# A minibinder against a basic patch on a Fis-like protein

An arginine projecting from a helix is the most distinctive residue of this site on the target, a putative Fis-like DNA-binding protein from Gammaproteobacteria. Around it lie other basic side chains, an isoleucine and a polar loop.

Target sequence: MNTEALLRKVEPVTDSSEQNNLLTPSESSQTLRDSVEKALQNYFDHLDGQPVVDIYDMVLSEVEAPLLETVMKYTRDNQTKASIVLGLNRGTLRKKLKQYGML

Starting minibinder, 93 residues: SRLELIRQLLEELVEAAGNPGVPDEEIEARIDRILTQMFFLSEEMVARDPSYEPLAEELDPIMNQVSAAADEGNYDRAIELLEEILAKLEAAQ

Predicted complex (target, then binder):
């Protein structure tokens, strides 16, 4: 349940007001997990015969880039605060920011 | 106090950076610890008195410059910038 992280919504029992962490959906019941699953199913459904290879980094970067961008905005570009919020050491954060062109 | 801890950590960083037997990774870890303490102090100050928000915003880019200098291995510059941050935090007390 810390599921507020990758979540569900107004279901009843949301007994802990789980609403909440970064995983609360913006609409009823749809979580980040649901969104990734739906996007991948749509991607697989529309390959039109193309082979599916090397999607691991592709999918992770589609989540990681907006995660980093949103946290950097929240921290007003303070890298020390962002590293604490993300639970990454500062060097790791800076490498990822360079990777995505955000540094 | 957190400010006294920061002073102590910075003195220890200066000594470590002047010692060729201390590996760069340890120097960088010491810098990270000081930056973390400086961030927590600025947050405590803003929580007690929101008029410190402009100071906290002023410190943000300087803290980023410390990290950039450390990435380049320029520890003298990282220390100079940390000393600047400390002076600003002390002046705000």
């Amino acid at each position: 349940m810390n599921t507020e992280a990758l979540l569900r919504k107004v279901e009843p029992v949301t007994d802990s007001s789980e609403q909440n962490n970064l995983l609360t959906p913006s609409e009823s019941s749809q979580t980040l997990r649901d969104s990734v699953e739906k996007a991948l199913q749509n991607y697989f459904d529309h390959l039109d015969g193309q082979p599916v290879v090397d999607i691991y980094d592709m999918v992770l970067s589609e989540v990681e880039a907006p995660l980093l961008e949103t946290v950097m905005k929240y921290t007003r570009d303070n890298q020390t605060k962002a590293s604490i919020v993300l639970g990454l050491n500062r060097g790791t954060l800076r490498k990822k920011l360079k990777q995505y062109g955000m540094l | 106090s957190r400010l006294e801890l920061i002073r102590q950590l910075l003195e220890e960083l200066v000594e470590a950076a002047g010692n060729p037997g201390v590996p760069d990774e340890e120097i960088e870890a010491r810098i990270d610890r000081i930056l973390t303490q400086m961030f927590f102090l600025s947050e405590e100050m803003v929580a007690r008195d929101p008029s410190y928000e402009p100071l906290a915003e002023e410190l943000d880019p300087i803290m980023n410059q410390v990290s950039a200098a450390a990435d380049e291995g320029n520890y003298d510059r990282a220390i100079e910038l940390l000393e600047e941050i400390l002076a600003k935090l002390e002046a705000a007390q």

The binder faces the site with helices 2 and 3. All structures and effects on binding come from computed models of the complex, not from measurement.

## The helices facing target R90

S67E is predicted to impair binding severely. In the starting design, this helix 3 serine rests against target R90, whereas the mutant cannot be placed reliably on the target. Glutamate complements arginine in charge, so the likelier difficulty is its greater length.

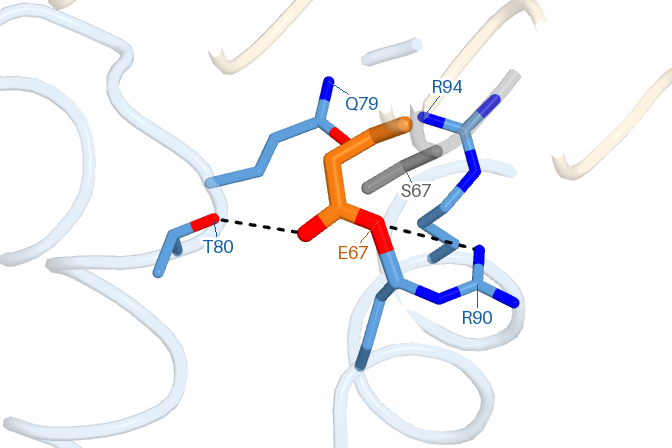
S67E near target Q79, T80, R90 and R94, with the old side chain gray, the new one orange and target residues blue. Dashes in these pictures mark polar contacts in a single prediction; the text follows the consensus of the predictions, so the two can differ.

With D32Q, predicted binding is greatly reduced. The helix 2 aspartate lies against target R90 and forms a salt bridge with it. The mutant has no dependable bound arrangement, plausibly because a neutral amide cannot replace that charge pairing.

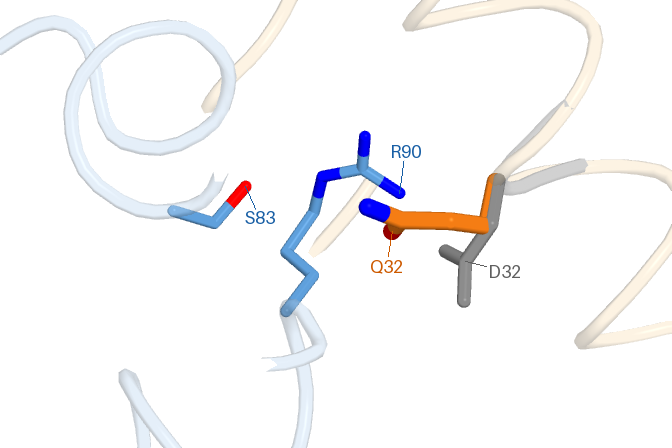
D32Q laid onto the earlier design's pose, with target S83 and R90.

L35W is predicted to weaken binding sharply. The leucine, on helix 2, only grazes target T80 and R90. The mutant's placement is uncertain, which suggests that this light contact does not mean there is room for an indole ring.

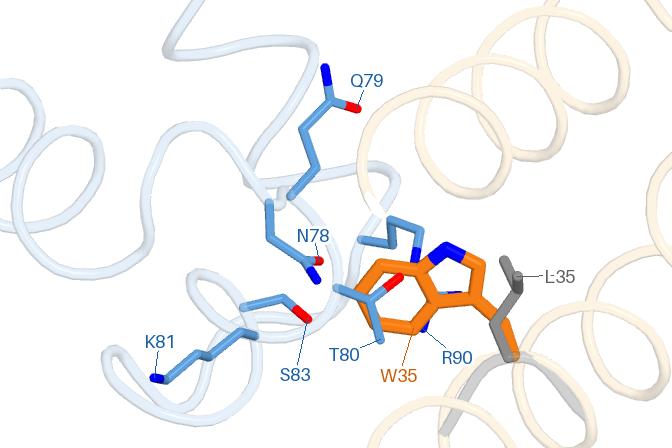
L35W laid onto the earlier design's pose, with target N78, Q79, T80, K81, S83 and R90.

L35I reduces predicted binding. Isoleucine retains leucine's size and hydrophobicity, yet no reliable complex emerges. Branching nearer the backbone may suit the helix, or the space beside target T80 and R90, less well.

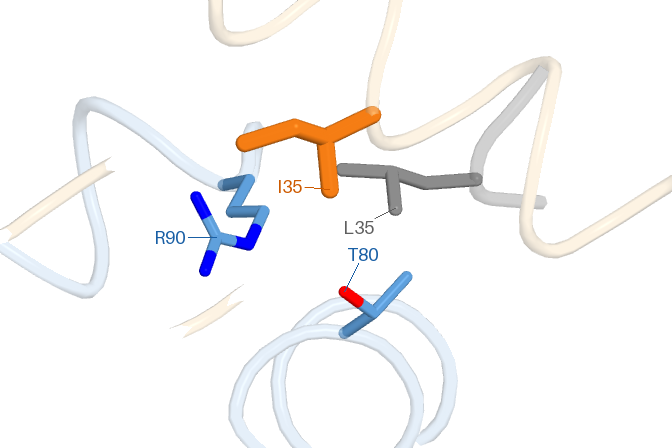
L35I with target T80 and R90.

## Helix 3 and the target loop

For N64H, predicted binding falls steeply. Binder N64 hydrogen-bonds to the backbone of target D77 and Q79 and sits against Q79. Backbone partners demand precise geometry, which a histidine ring probably cannot reproduce, although the mutant's position is too uncertain to show this.

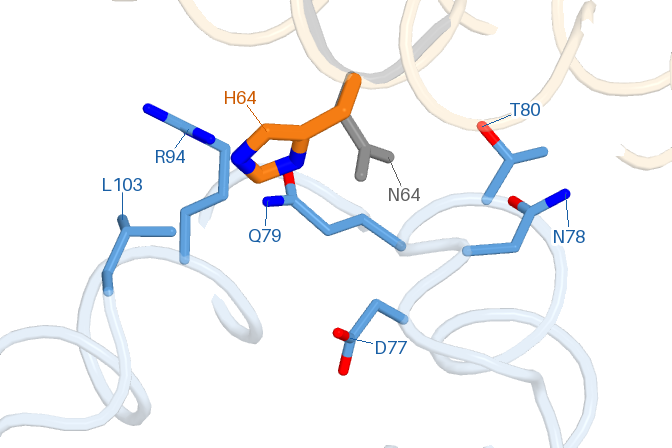
N64H laid onto the earlier design's pose, with target D77, N78, Q79, T80, R94 and L103.

## Opposite target I84 and R94

T36P is predicted to improve binding and is carried forward. Threonine and proline both make only glancing contact with target T80 and I84, and binder M63 loses its packing against T80. The contacts do not explain the gain. Proline usually strains a helix, so a local adjustment of helix 2 is one possibility.

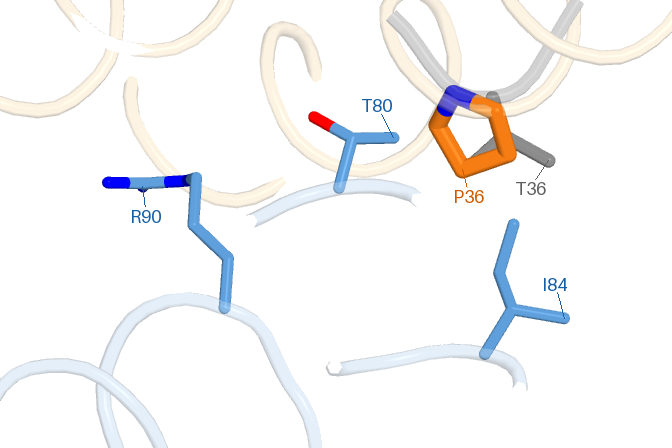
T36P with target T80, I84 and R90.

Adding A68D improves predicted binding, making T36P/A68D the best design so far. The helix 3 alanine scarcely reaches target R94, whereas aspartate forms a salt bridge with it, the likely source of the gain. Nearby, binder S67 exchanges packing against target R90 for a hydrogen bond, and binder D71 loses its packing against R94 while keeping its salt bridges.

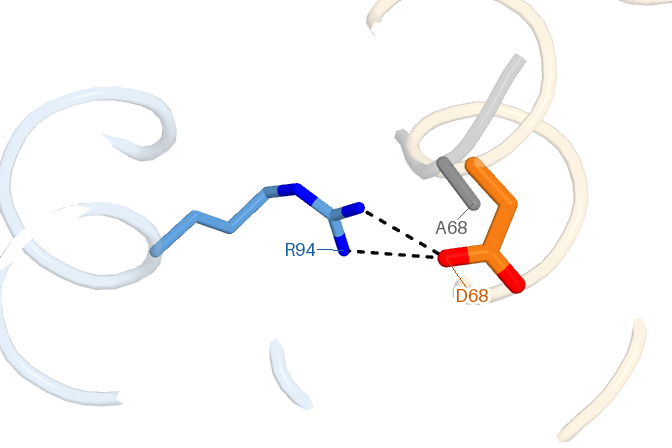
A68D with target R94.

## Along helix 2

L35Y is predicted to impair binding strongly relative to the best design so far. Leucine's slight contact with target T80 and R90 gives way to a poorly defined complex. As with tryptophan, a rigid aromatic ring may be too bulky here.

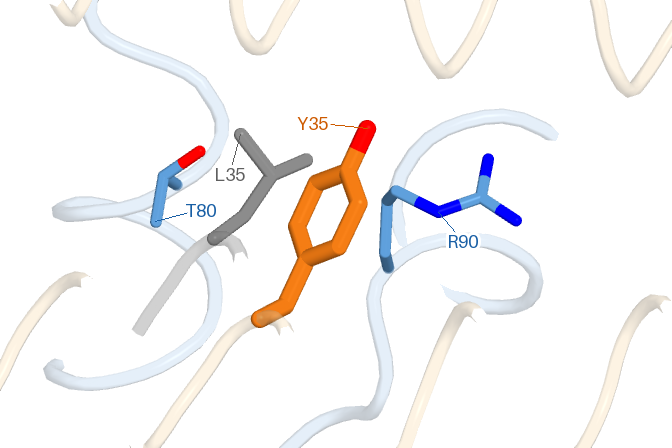
L35Y with target T80 and R90.

D32Q, now in the T36P/A68D background, again greatly reduces predicted binding. Glutamine still lies against target R90, but lacks the salt bridge to it and the hydrogen bond to target N89 that aspartate makes in this design. Packing alone appears insufficient without the carboxylate.

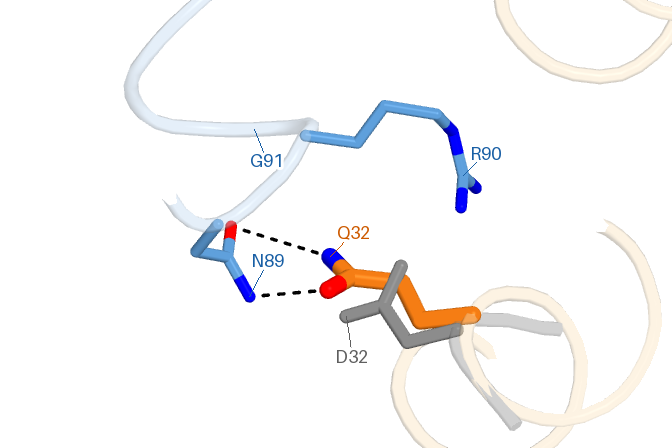
D32Q with target N89, R90 and G91.

L35K causes a large drop in predicted binding. No trustworthy placement is available for the mutant, but lysine would put a positive charge near target R90 and remove a compact hydrophobic side chain. Either change could contribute.

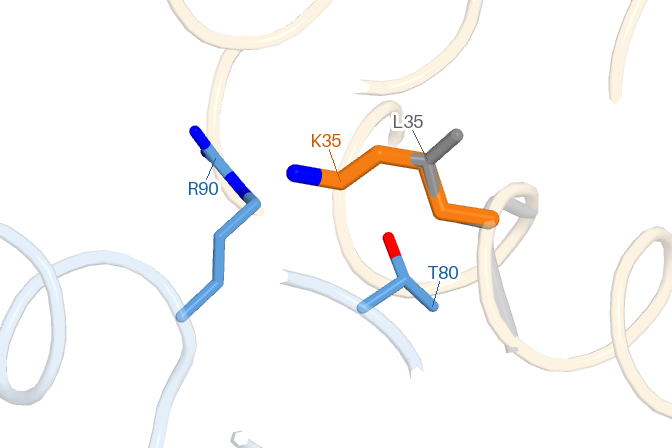
L35K laid onto the earlier design's pose, with target T80 and R90.

With E43S, predicted binding is reduced. Neither glutamate nor serine keeps a consistent contact with the target, so direct interactions offer no explanation. Removing a negative charge may lessen longer-range attraction to this basic surface.

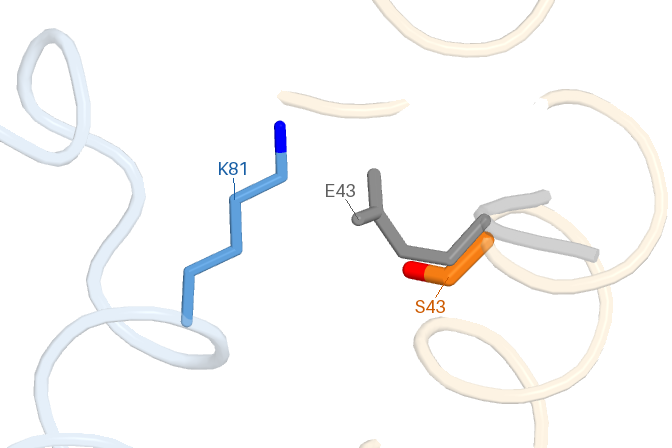
E43S with target K81.

P36I is predicted to impair binding. Isoleucine packs against target I84, which proline only brushes. Binder M63 regains target T80, and binder D71 adds a salt bridge to target R90 and packing against R94. However, the hydrogen bonds from binder D32 to target N89 and from binder S67 to R90 disappear. That polar geometry may matter more than the added contacts, and proline is retained.

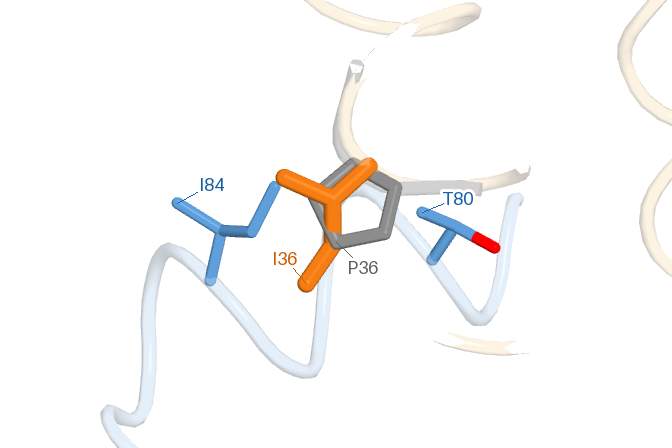
P36I with target T80 and I84.

L35W, repeated on T36P/A68D, leaves predicted binding far weaker. The complex is again ill defined, suggesting that the two retained substitutions open no room for a large ring beside target T80 and R90.

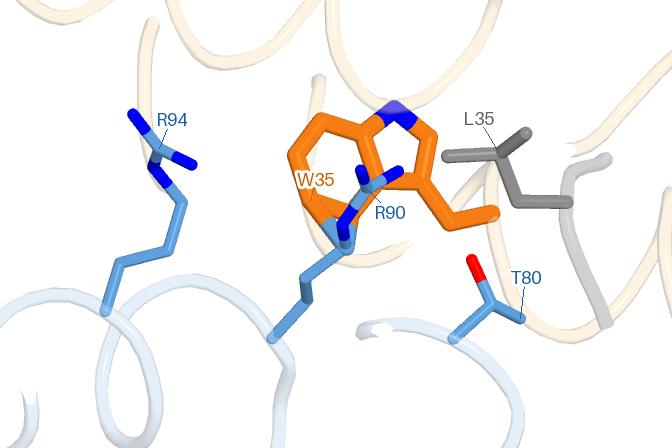
L35W with target T80, R90 and R94.

L35V also reduces predicted binding greatly, and the mutant finds no convincing position on the target. Valine is shorter than leucine and may leave a gap near target T80 and R90. Since larger, smaller, differently branched and charged replacements all fare worse, leucine's particular shape seems to matter, perhaps by supporting its neighbours in the binder.

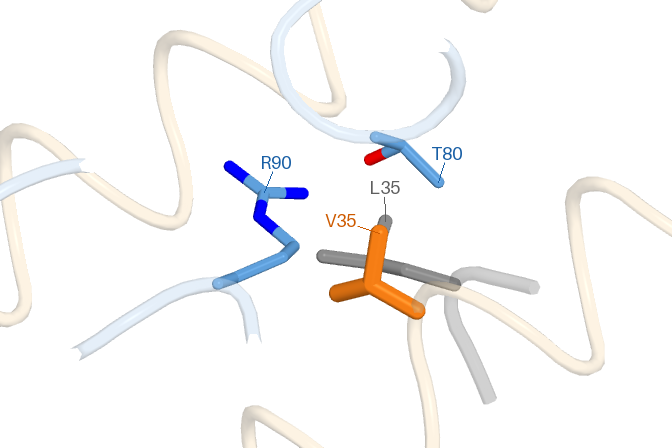
L35V with target T80 and R90.

## The aspartates of helix 3

D71T is predicted to impair binding. Aspartate forms salt bridges with target R94 and K98, while threonine offers only a hydrogen bond to R94. Binder D32 and S67 also lose their hydrogen bonds to target N89 and R90, respectively. A neutral hydroxyl appears to be a poor substitute for a charge shared between basic residues.

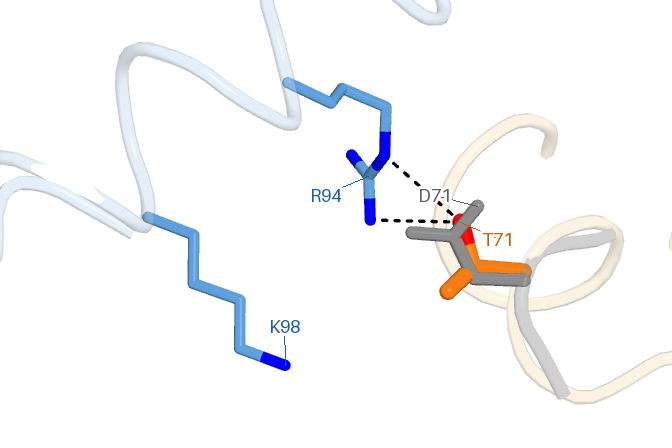
D71T with target R94 and K98.

With D60G, predicted binding is improved, and the substitution is kept. Aspartate hydrogen-bonds to target N78 and rests against it, whereas glycine hardly meets it. Elsewhere, binder I31 gains packing against target R90, and binder M63 against target T80. Removing the side chain may let the helices settle more favourably on the target, outweighing the lost bond and glycine's usual cost in a helix.

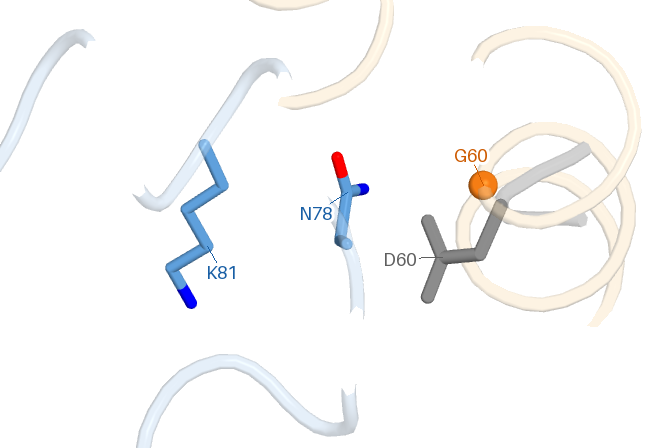
D60G with target N78 and K81.

## The interface as a whole

The best design overall is T36P/A68D/D60G, whose predicted binding is greatly improved over that of the starting design.

Final sequence: SRLELIRQLLEELVEAAGNPGVPDEEIEARIDRILPQMFFLSEEMVARDPSYEPLAEELGPIMNQVSDAADEGNYDRAIELLEEILAKLEAAQ

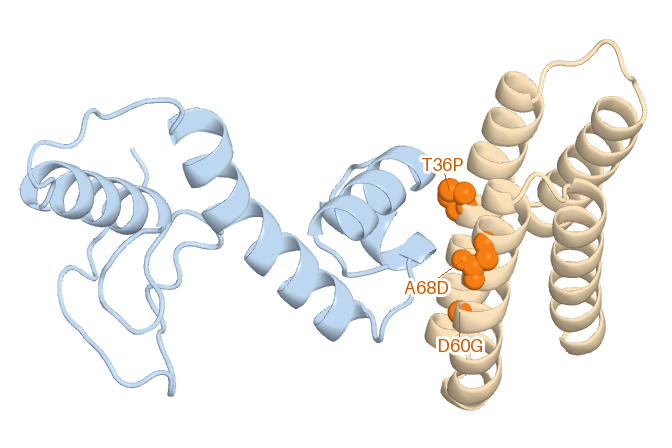
The final complex, with the target pale blue, the binder pale orange and the T36P/A68D/D60G substitutions as orange spheres.

The predictions favor acidic side chains placed to meet the target's basic residues. In the final model, binder D32 and E28 pair with target R90, D68 with target R94, D71 with target R94 and K98, and E57 with target R76. Substitutions support the value of aspartate at positions 32, 68 and 71, while the roles of E28 and E57 rest on modelled contacts alone.

Between these charges, the predictions favor an exact fit from the binder: leucine at 35, asparagine at 64 for the target's loop backbone, and a small serine at 67 beside target R90. Proline at 36 and glycine at 60 are preferred among the residues tried, though this may be particular to this scaffold. Hydrophobic contacts, untested by substitution, come from binder F39 and F40 at target I84, M63 at target T80, and I31 at target R90.

The changes to avoid, according to the models, are neutralizing binder D32, E43 or D71, reshaping L35, and introducing histidine at 64 or glutamate at 67. Even on this basic surface, an extra acid or an extra contact is expected to help only where it fits the surrounding geometry.